Mutating a nanobody against the Flavobacteriaceae protein YtxJ

An isoleucine on one strand of the target lay at the heart of this site, with a cluster of the nanobody's aromatic side chains resting against it. The target was the bacillithiol system redox-active protein YtxJ from Flavobacteriaceae, possibly just one domain of it. Every structure and binding outcome here came from computation, and none was measured in an experiment.

Target sequence: MAFFNSIFGSKDSIPKENFPWVSLNQTEQVNQLTQESKTRYVLIFKHSTRCGISRFSLQNFESDFTPDPSKVSLYFLDILNHRAISNEIASRFDVVHQSPQVLLIKDSNVIYTESHGHISTQEIQNLIQEH

Starting nanobody: QVQLQESGGGLVQPGGSLRLSCAASGSISRIFGMGWYRQDPGKGRELVALIFNGGYTKYAGSVKGRFTISRDNAKNTVYLEMSSLKPEDTAVYYCNARLYLSSGGSEQFWGQGTQVTVSS

Folding the sequences together gives this model.
């Protein structure tokens, strides 16, 4: 599956069977993940399933990020189907909506957010790791 | 634009203490994190400590237990209390602020740096 296929419709983006995404598809989950952030890191990945650039960004993140379920919970948000949830996150955390976009949350606070080509898996891992 | 002004650096003997301050001014309403990095000549900047809105703090392992970061919201100032200082703590210390952009995403701002020298 080639990255340079820029048309939508191809879904060969991830080595996905072992990547521990939780689908963010109910508004009530925003309260739940905020509470969860008091004991662990929470990452929200906002993704547009119809956008090749968003798909490429997701592939890069999944390729470069090493999940540790004991330290971070990973939420995946399909913004085309769940706009109300995306709006609630933007309002709750005072972060202008973008896609693709990552928010990293700890103790109910955003500690990292970036969008598009500025998403850095290395910076995210550095913030999660003990130094 | 955000301006960061550090103070409190200087020369101190091993085992001594210093307190660094960083005052933020300008367009500060969107700051969500502040802290300190340090840099030896010819090397990249290394995280020392960060404090985020709501009080979450993160420290480098090499300073945990010796350094304490705190914030005075009324003065928009963060402090780094450094104790049990060692020669390897010698560096330029840079204040860092992290801001939400109105266009989305974030940006980091840096102070001019303050020298800390631990030497007998």
């Amino acid at each position: 599956m080639a990255f340079f296929n820029s048309i939508f419709g191809s879904k060969d983006s991830i080595p996905k069977e072992n990547f521990p995404w939780v689908s963010l598809n109910q508004t009530e989950q925003v309260n739940q993940l905020t509470q969860e952030s008091k004991t662990r890191y929470v990452l929200i990945f906002k993704h547009s399933t119809r956008c090749g650039i968003s798909r490429f960004s997701l592939q890069n993140f999944e390729s470069d990020f090493t999940p540790d379920p004991s330290k971070v919970s990973l939420y995946f948000l399909d913004i085309l189907n769940h706009r109300a949830i995306s709006n609630e996150i933007a309002s709750r955390f005072d972060v202008v909506h973008q896609s693709p976009q990552v928010l990293l949350i700890k103790d109910s606070n955003v500690i990292y957010t970036e969008s598009h080509g500025h998403i850095s898996t290395q910076e995210i891992q550095n913030l999660i790791q003990e130094h | 634009q955000v301006q960061l002004q550090e103070s409190g650096g200087g020369l101190v003997q091993p085992g001594g203490s210093l307190r660094l301050s960083c005052a933020a001014s300008g367009s500060i309403s969107r700051i969500f994190g502040m802290g300190w990095y340090r840099q030896d000549p010819g090397k990249g900047r290394e995280l020392v400590a960060l404090i985020f809105n709501g009080g979450y703090t993160k420290y480098a392992g090499s300073v945990k237990g010796r350094f304490t970061i705190s914030r005075d919201n009324a003065k928009n100032t963060v402090y780094l209390e450094m104790s049990s200082l060692k020669p390897e703590d010698t560096a330029v210390y840079y204040c860092n602020a992290r801001l939400y952009l109105s266009s989305g995403g974030s940006e980091q701002f840096w102070g001019q740096g303050t020298q800390v020298t631990v030497s007998s």

Numbering runs sequentially along each chain, with no antibody scheme. That isoleucine was target I111, and the binder met it with F32 from CDR1 and F52 and Y56 from CDR2. From CDR3, binder Y100 lay against target V95, V110 and T113, while binder R98 formed a salt bridge with target E123. Hydrogen bonds, many involving backbone, surrounded these contacts. A script chose the mutations, all in the binder, and each trial was built on the running best and compared with it.

Trial 1 examined L50T/Y56F/Y59G, and the result was a large loss in predicted binding. All three positions were in CDR2. L50 had grazed target L127, Y59 had no steady contact, and Y56 had hydrogen bonded to target Y41 while lying against target K106, D107 and I111. The variant had no reliable pose, so there were no new contacts to inspect, and the loss could not be assigned to one mutation.

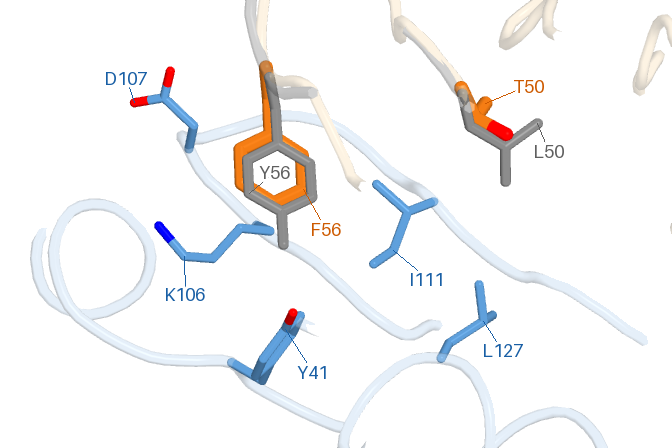
Y56F and L50T near target Y41, K106, I111 and L127, with old side chains in gray, new ones in orange and target residues in blue. Throughout, dashed lines are the polar contacts of just the one model drawn; only those that persist from model to model count as bonds in the text.

As a result of F52I in trial 2, much of the predicted affinity was lost. The CDR2 phenylalanine had rested on target I111, and with isoleucine the binder could not be placed confidently. Both residues are hydrophobic, so the position probably needed the breadth or reach of a flat ring as well.

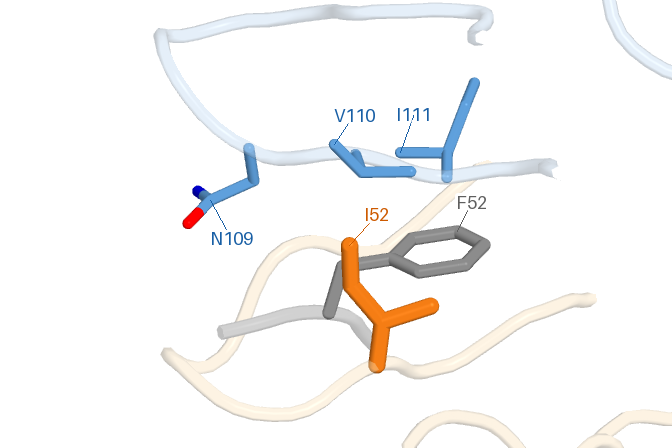
F52I beside target N109, V110 and I111.

What N53G/G54T/Y100W did in trial 3 was weaken modelled binding sharply. In CDR2, N53 had made a backbone hydrogen bond to target N109, which G54 also brushed. Y100 had covered target V95, V110 and T113. No dependable complex emerged. Tryptophan may have been too bulky, or moving the glycine may have reshaped CDR2, but the trial could not separate these ideas.

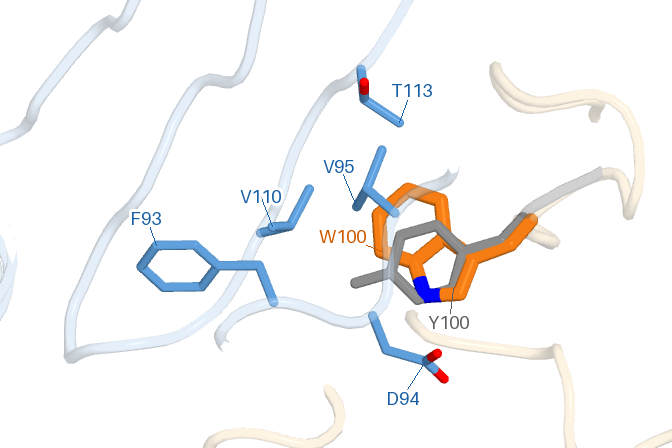
Y100W laid onto the earlier pose, near target F93, V95, V110 and T113.

With L50W in trial 4, the binder was predicted to hold the target far less firmly, and its pose became uncertain. The leucine had made only glancing contact with target L127, which hardly explained so large an effect. Perhaps the big indole disturbed neighbouring binder side chains.

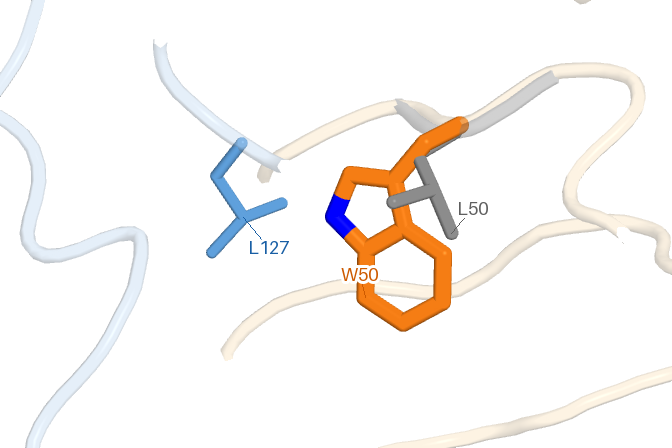
L50W laid onto the earlier pose, next to target L127.

In trial 5, R30V/F32V/S103G seemed to hurt predicted binding badly. In CDR1, R30 had hydrogen bonded to the backbone of target D94, and F32 had covered target V110 and I111. In CDR3, S103 had made a backbone hydrogen bond to target Q98. Valine has neither arginine's hydrogen bond donors nor phenylalanine's broad surface, and glycine loosens a loop. Any of these could explain why no convincing pose remained.

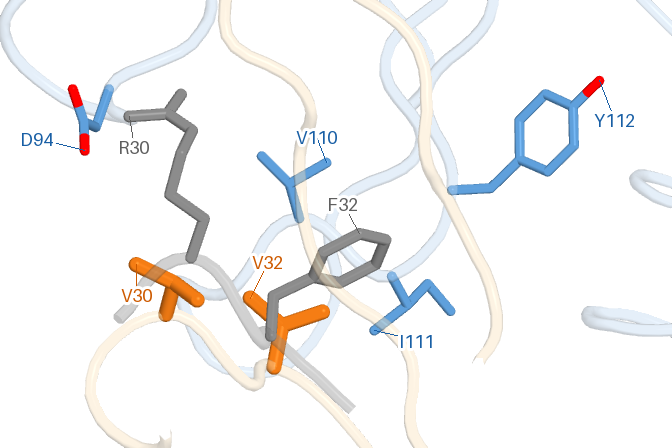
F32V and R30V near target D94, V110, I111 and Y112.

Trial 6 was L99Q, and the computed call was better. Neither the leucine nor the glutamine at this CDR3 position made steady contact with the target. Over in CDR2, binder G54 gained a backbone hydrogen bond to target N109. The polar side chain may have helped indirectly by changing how the loops settled, but the contacts did not show how. L99Q was carried forward.

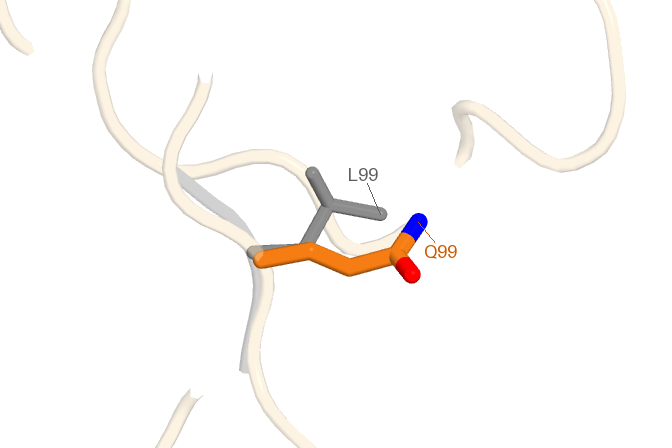
L99Q, with no target residue close enough to be drawn.

For F32R/Y56N/K58A in trial 7, the predicted result was a large loss relative to the new running best. F32 and Y56 had both lain against target I111, and K58 in CDR2 had run along target L127 and hydrogen bonded to its backbone. The variant found no trustworthy pose. Replacing rings with charged or small polar groups plausibly left the hydrophobic patch poorly covered, though no mutation was isolated.

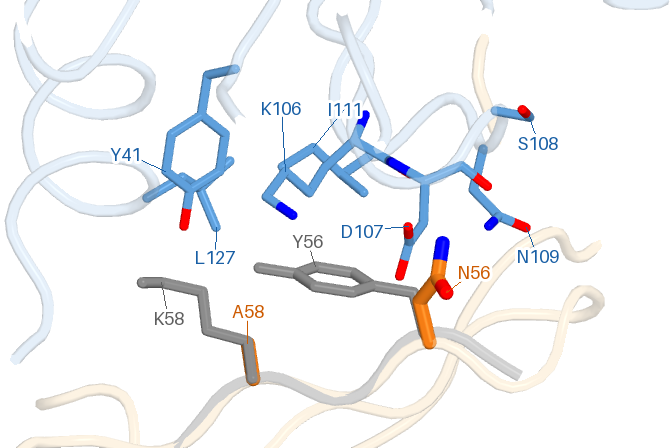
Y56N and K58A laid onto the earlier pose, near target Y41, K106, I111 and L127.

Trial 8 introduced S106R, and predicted affinity fell steeply as a result. This CDR3 serine had hydrogen bonded to target E114 and to the backbone of target T113. Arginine might look attractive beside a glutamate, yet it gave no credible complex. The likely reading was that a small side chain fitted close against the strand, where a long one had no room.

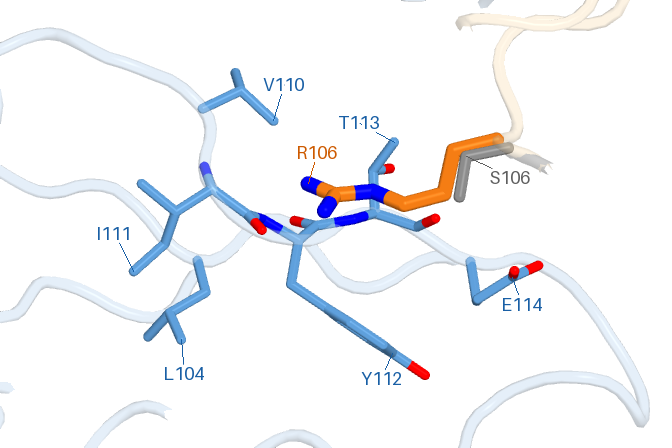
S106R laid onto the earlier pose, near target Y112, T113 and E114.

The effect of L50V in trial 9 was to weaken computed binding greatly, again leaving the pose unresolved. Valine kept the hydrophobic character but shortened a side chain that only just reached target L127. Since both larger and smaller replacements had fared poorly on their own, leucine probably supported the shape of the binder's own binding face.

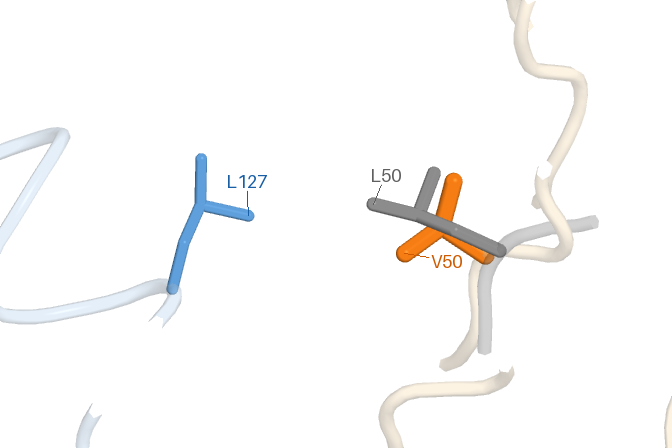
L50V next to target L127.

With L50F/Y100E/G105A in trial 10, the modelled hold on the target was much weaker. In the running best, Y100 had hydrogen bonded to the backbone of target F93 besides covering target V95, V110 and T113. G105 in CDR3 had skimmed target Q101 and T113 through S115. No reliable pose survived. A carboxylate is a poor partner for valines, but the sensitive L50 had changed too, and alanine may have crowded the strand.

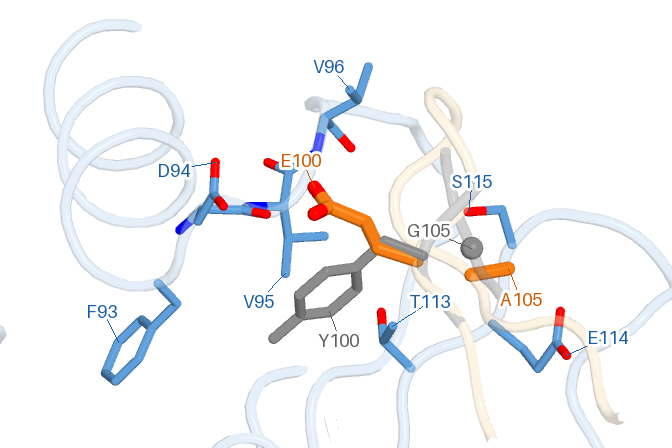
Y100E and G105A laid onto the earlier pose, near target F93, V95, T113 and E114.

F32R/L50S/G105A, in trial 11, appeared to do heavy damage to predicted binding. It put a charge where F32 had met target V110 and I111, shrank the leucine near target L127, and added a methyl group near target T113. The binder could not be docked with confidence. Given the earlier results at position 50, L50S alone might have been enough.

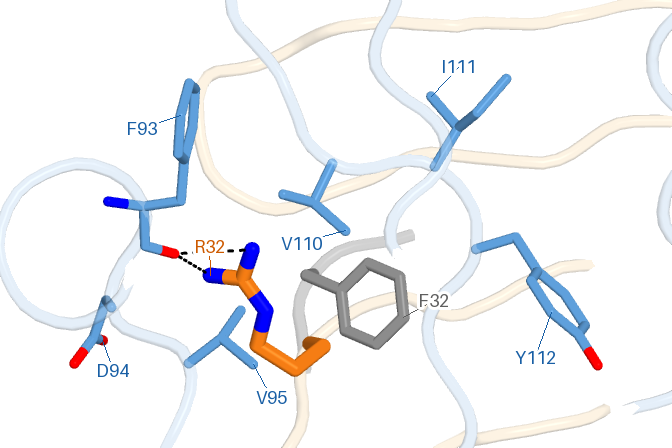
F32R near target V95, V110, I111 and Y112.

For K58L/Y100F/S102R in trial 12, the predicted outcome was a gain over the running best. F100 kept the contacts with target V95, V110 and T113 without tyrosine's hydrogen bond to target F93, suggesting that the ring mattered more than the hydroxyl. L58 gave up lysine's bond to the target L127 backbone and lightly touched target I111, L127 and H131. In CDR3, R102 only grazed target V96, as serine had. Binder G54 also lost its bond to target N109. A less polar interface may have helped, but the contacts did not clearly explain the gain or single out a mutation. All three were carried forward.

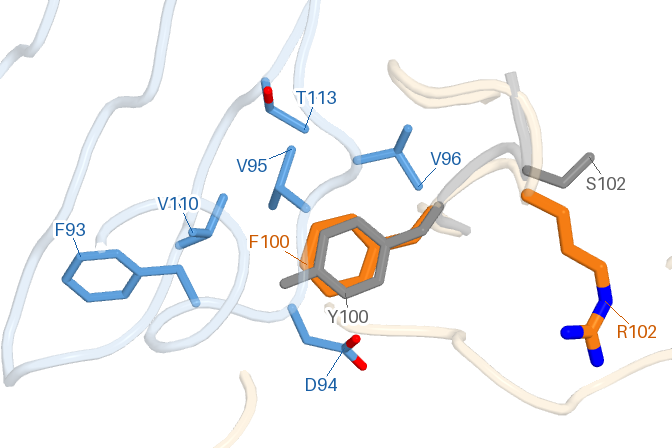
Y100F and S102R near target F93, V95, V96, V110 and T113.

Trial 13 was N53G/Y56E/S106D, and the computed call was far worse. The binder moved to a different pose. G53, formerly bonded to target N109, now brushed target F4. E56 lay against target I53 instead of the patch around target I111. D106 left target T113 and E114 to contact target Q59 and form a salt bridge with target R55. The added acids may have been repelled by target D107 and E114 at the original site, and the new salt bridge evidently did not compensate.

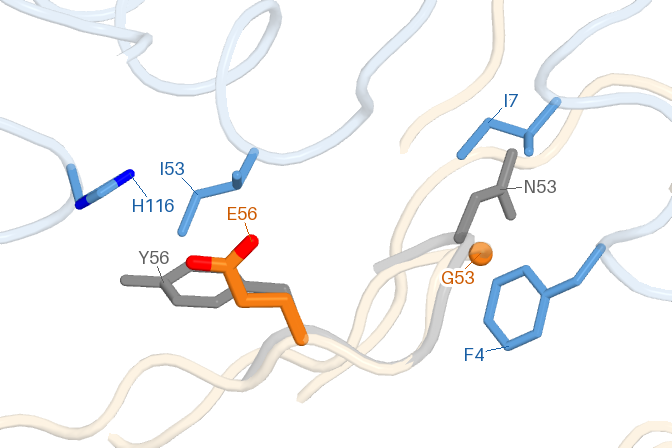
Y56E and N53G with the old binder laid onto the new pose, near target F4, I7, I53 and H116.

F32Y/Y56E/F100R in trial 14 cost a great deal of predicted affinity and left no dependable pose. All three original rings had contacted the hydrophobic stretch containing target V110 and I111. F32Y added only a hydroxyl, whereas the other mutations brought in charges that would be costly to bury. Those were the likelier causes, although F32Y was not tested alone.

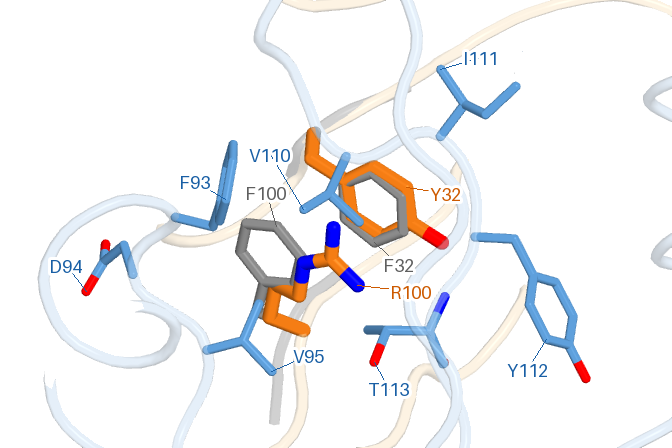
F100R and F32Y laid onto the earlier pose, near target V95, V110, I111 and T113.

What Y59L/G104D/E107R did in trial 15 was weaken predicted binding severely. Position 59 traded a faint contact with target H131 for one with target Q129. In CDR3, G104 had skimmed target V96 and Q98, while D104 skimmed target E114, S115, H116 and H118. Position 107 had no steady contact either way. The backbone bond to target N109 passed from binder N53 to G54, binder L58 settled against target Q129, and framework K64 bonded to the target E130 backbone. These contacts did not account for the loss, though replacing a flexible glycine with an acid near target E114 may have strained the loop.

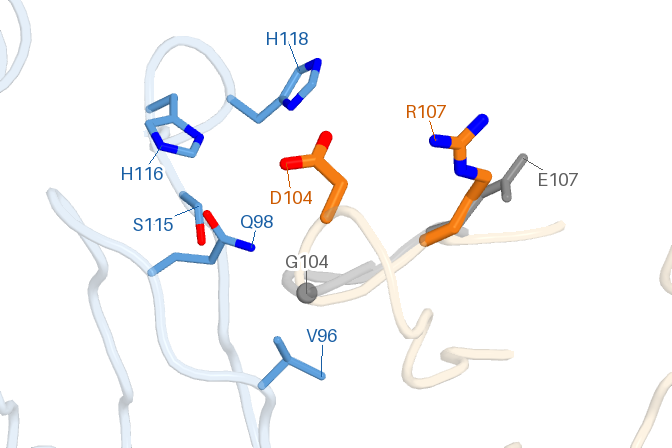
G104D and E107R, with target V96, Q98, S115, H116 and H118.

With F52N/S103G/G105K in trial 16, the binder was expected to hold the target much less firmly, and no convincing pose was found. Asparagine removed the ring from target I111, echoing F52I. The other mutations altered the CDR3 stretch that had bonded to target Q98 and passed close to target T113 through S115, where lysine may have been too large. Their separate effects were unknown.

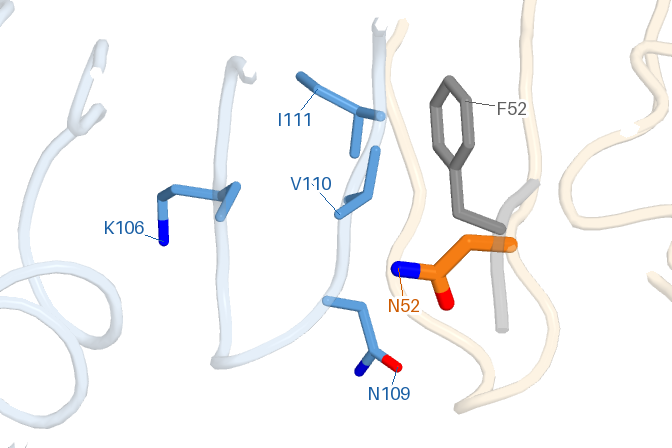
F52N laid onto the earlier pose, near target K106, N109, V110 and I111.

In trial 17, G54L/Y56F/R102S seemed to help predicted binding. Where glycine had only brushed target N109, L54 lay against target S108 and N109 and made a backbone hydrogen bond to the latter, while binder N53 lost its own. F56 gave up the bond to target Y41, kept target K106, D107 and I111, and added target N109. Binder F52 also reached target N109, and binder L58 settled against target Q129. The restored S102 still just grazed target V96. Fuller packing around target N109 was a plausible cause, though no mutation was isolated. Y56F was evidently tolerable here, which pointed suspicion in trial 1 toward L50T or Y59G. This variant became the running best.

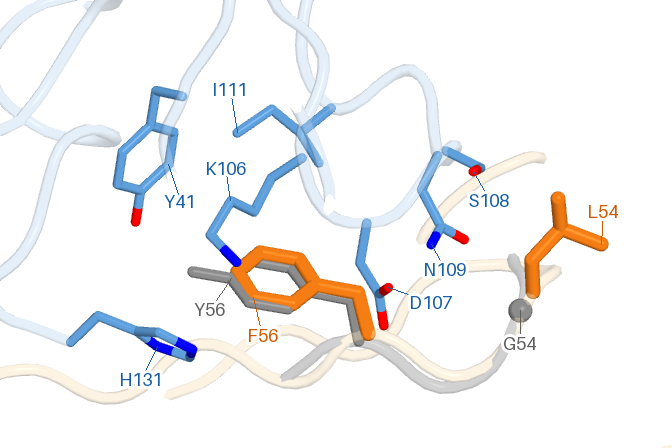
Y56F and G54L near target Y41, K106, D107, S108, N109 and I111.

That design was the best overall, carrying G54L/Y56F/K58L/L99Q/Y100F relative to the start. It was predicted to bind far better than the starting nanobody, with a confidently modelled interface.

Final nanobody: QVQLQESGGGLVQPGGSLRLSCAASGSISRIFGMGWYRQDPGKGRELVALIFNLGFTLYAGSVKGRFTISRDNAKNTVYLEMSSLKPEDTAVYYCNARQFLSSGGSEQFWGQGTQVTVSS

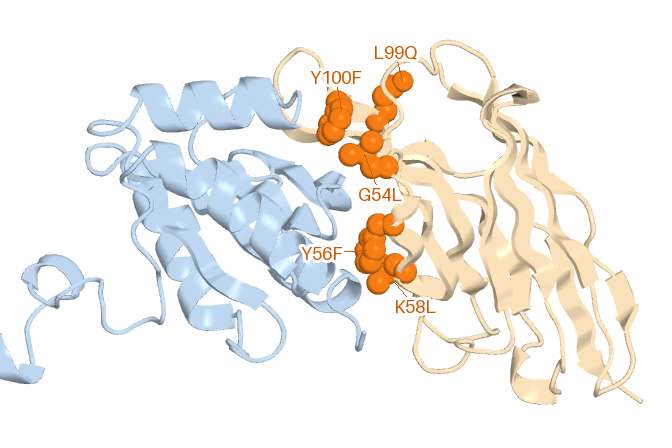
The whole final complex, with the target in pale blue, the binder in pale orange and side chains that differ from the start as orange spheres.

For this target, the predictions favored aromatic cover over the strand around target V110 and I111. Binder positions 32, 52, 56 and 100 supplied it, all as phenylalanine in the end, and the tyrosine hydroxyls at 56 and 100 were dispensable. Leucines at binder 54 and 58 extended the packing toward target N109 and Q129, with framework L47 also meeting target Q129. The favored polar contacts were binder R30 with target D94, now including a salt bridge, binder R98 with target E123, the binder S103 backbone with target Q98, and a small binder S106 with target T113 and E114. R98 was never varied, so its importance was inferred from the structure alone. Leucine at binder 50 and glutamine at 99 were preferred despite little or no target contact.

The clearest things to avoid, by these predictions, were resizing L50, removing the ring at 52 and putting a long side chain at 106. Charges at the aromatic positions and replacements for the CDR3 glycines at 104 and 105 also appeared only in much poorer variants, though always alongside other mutations.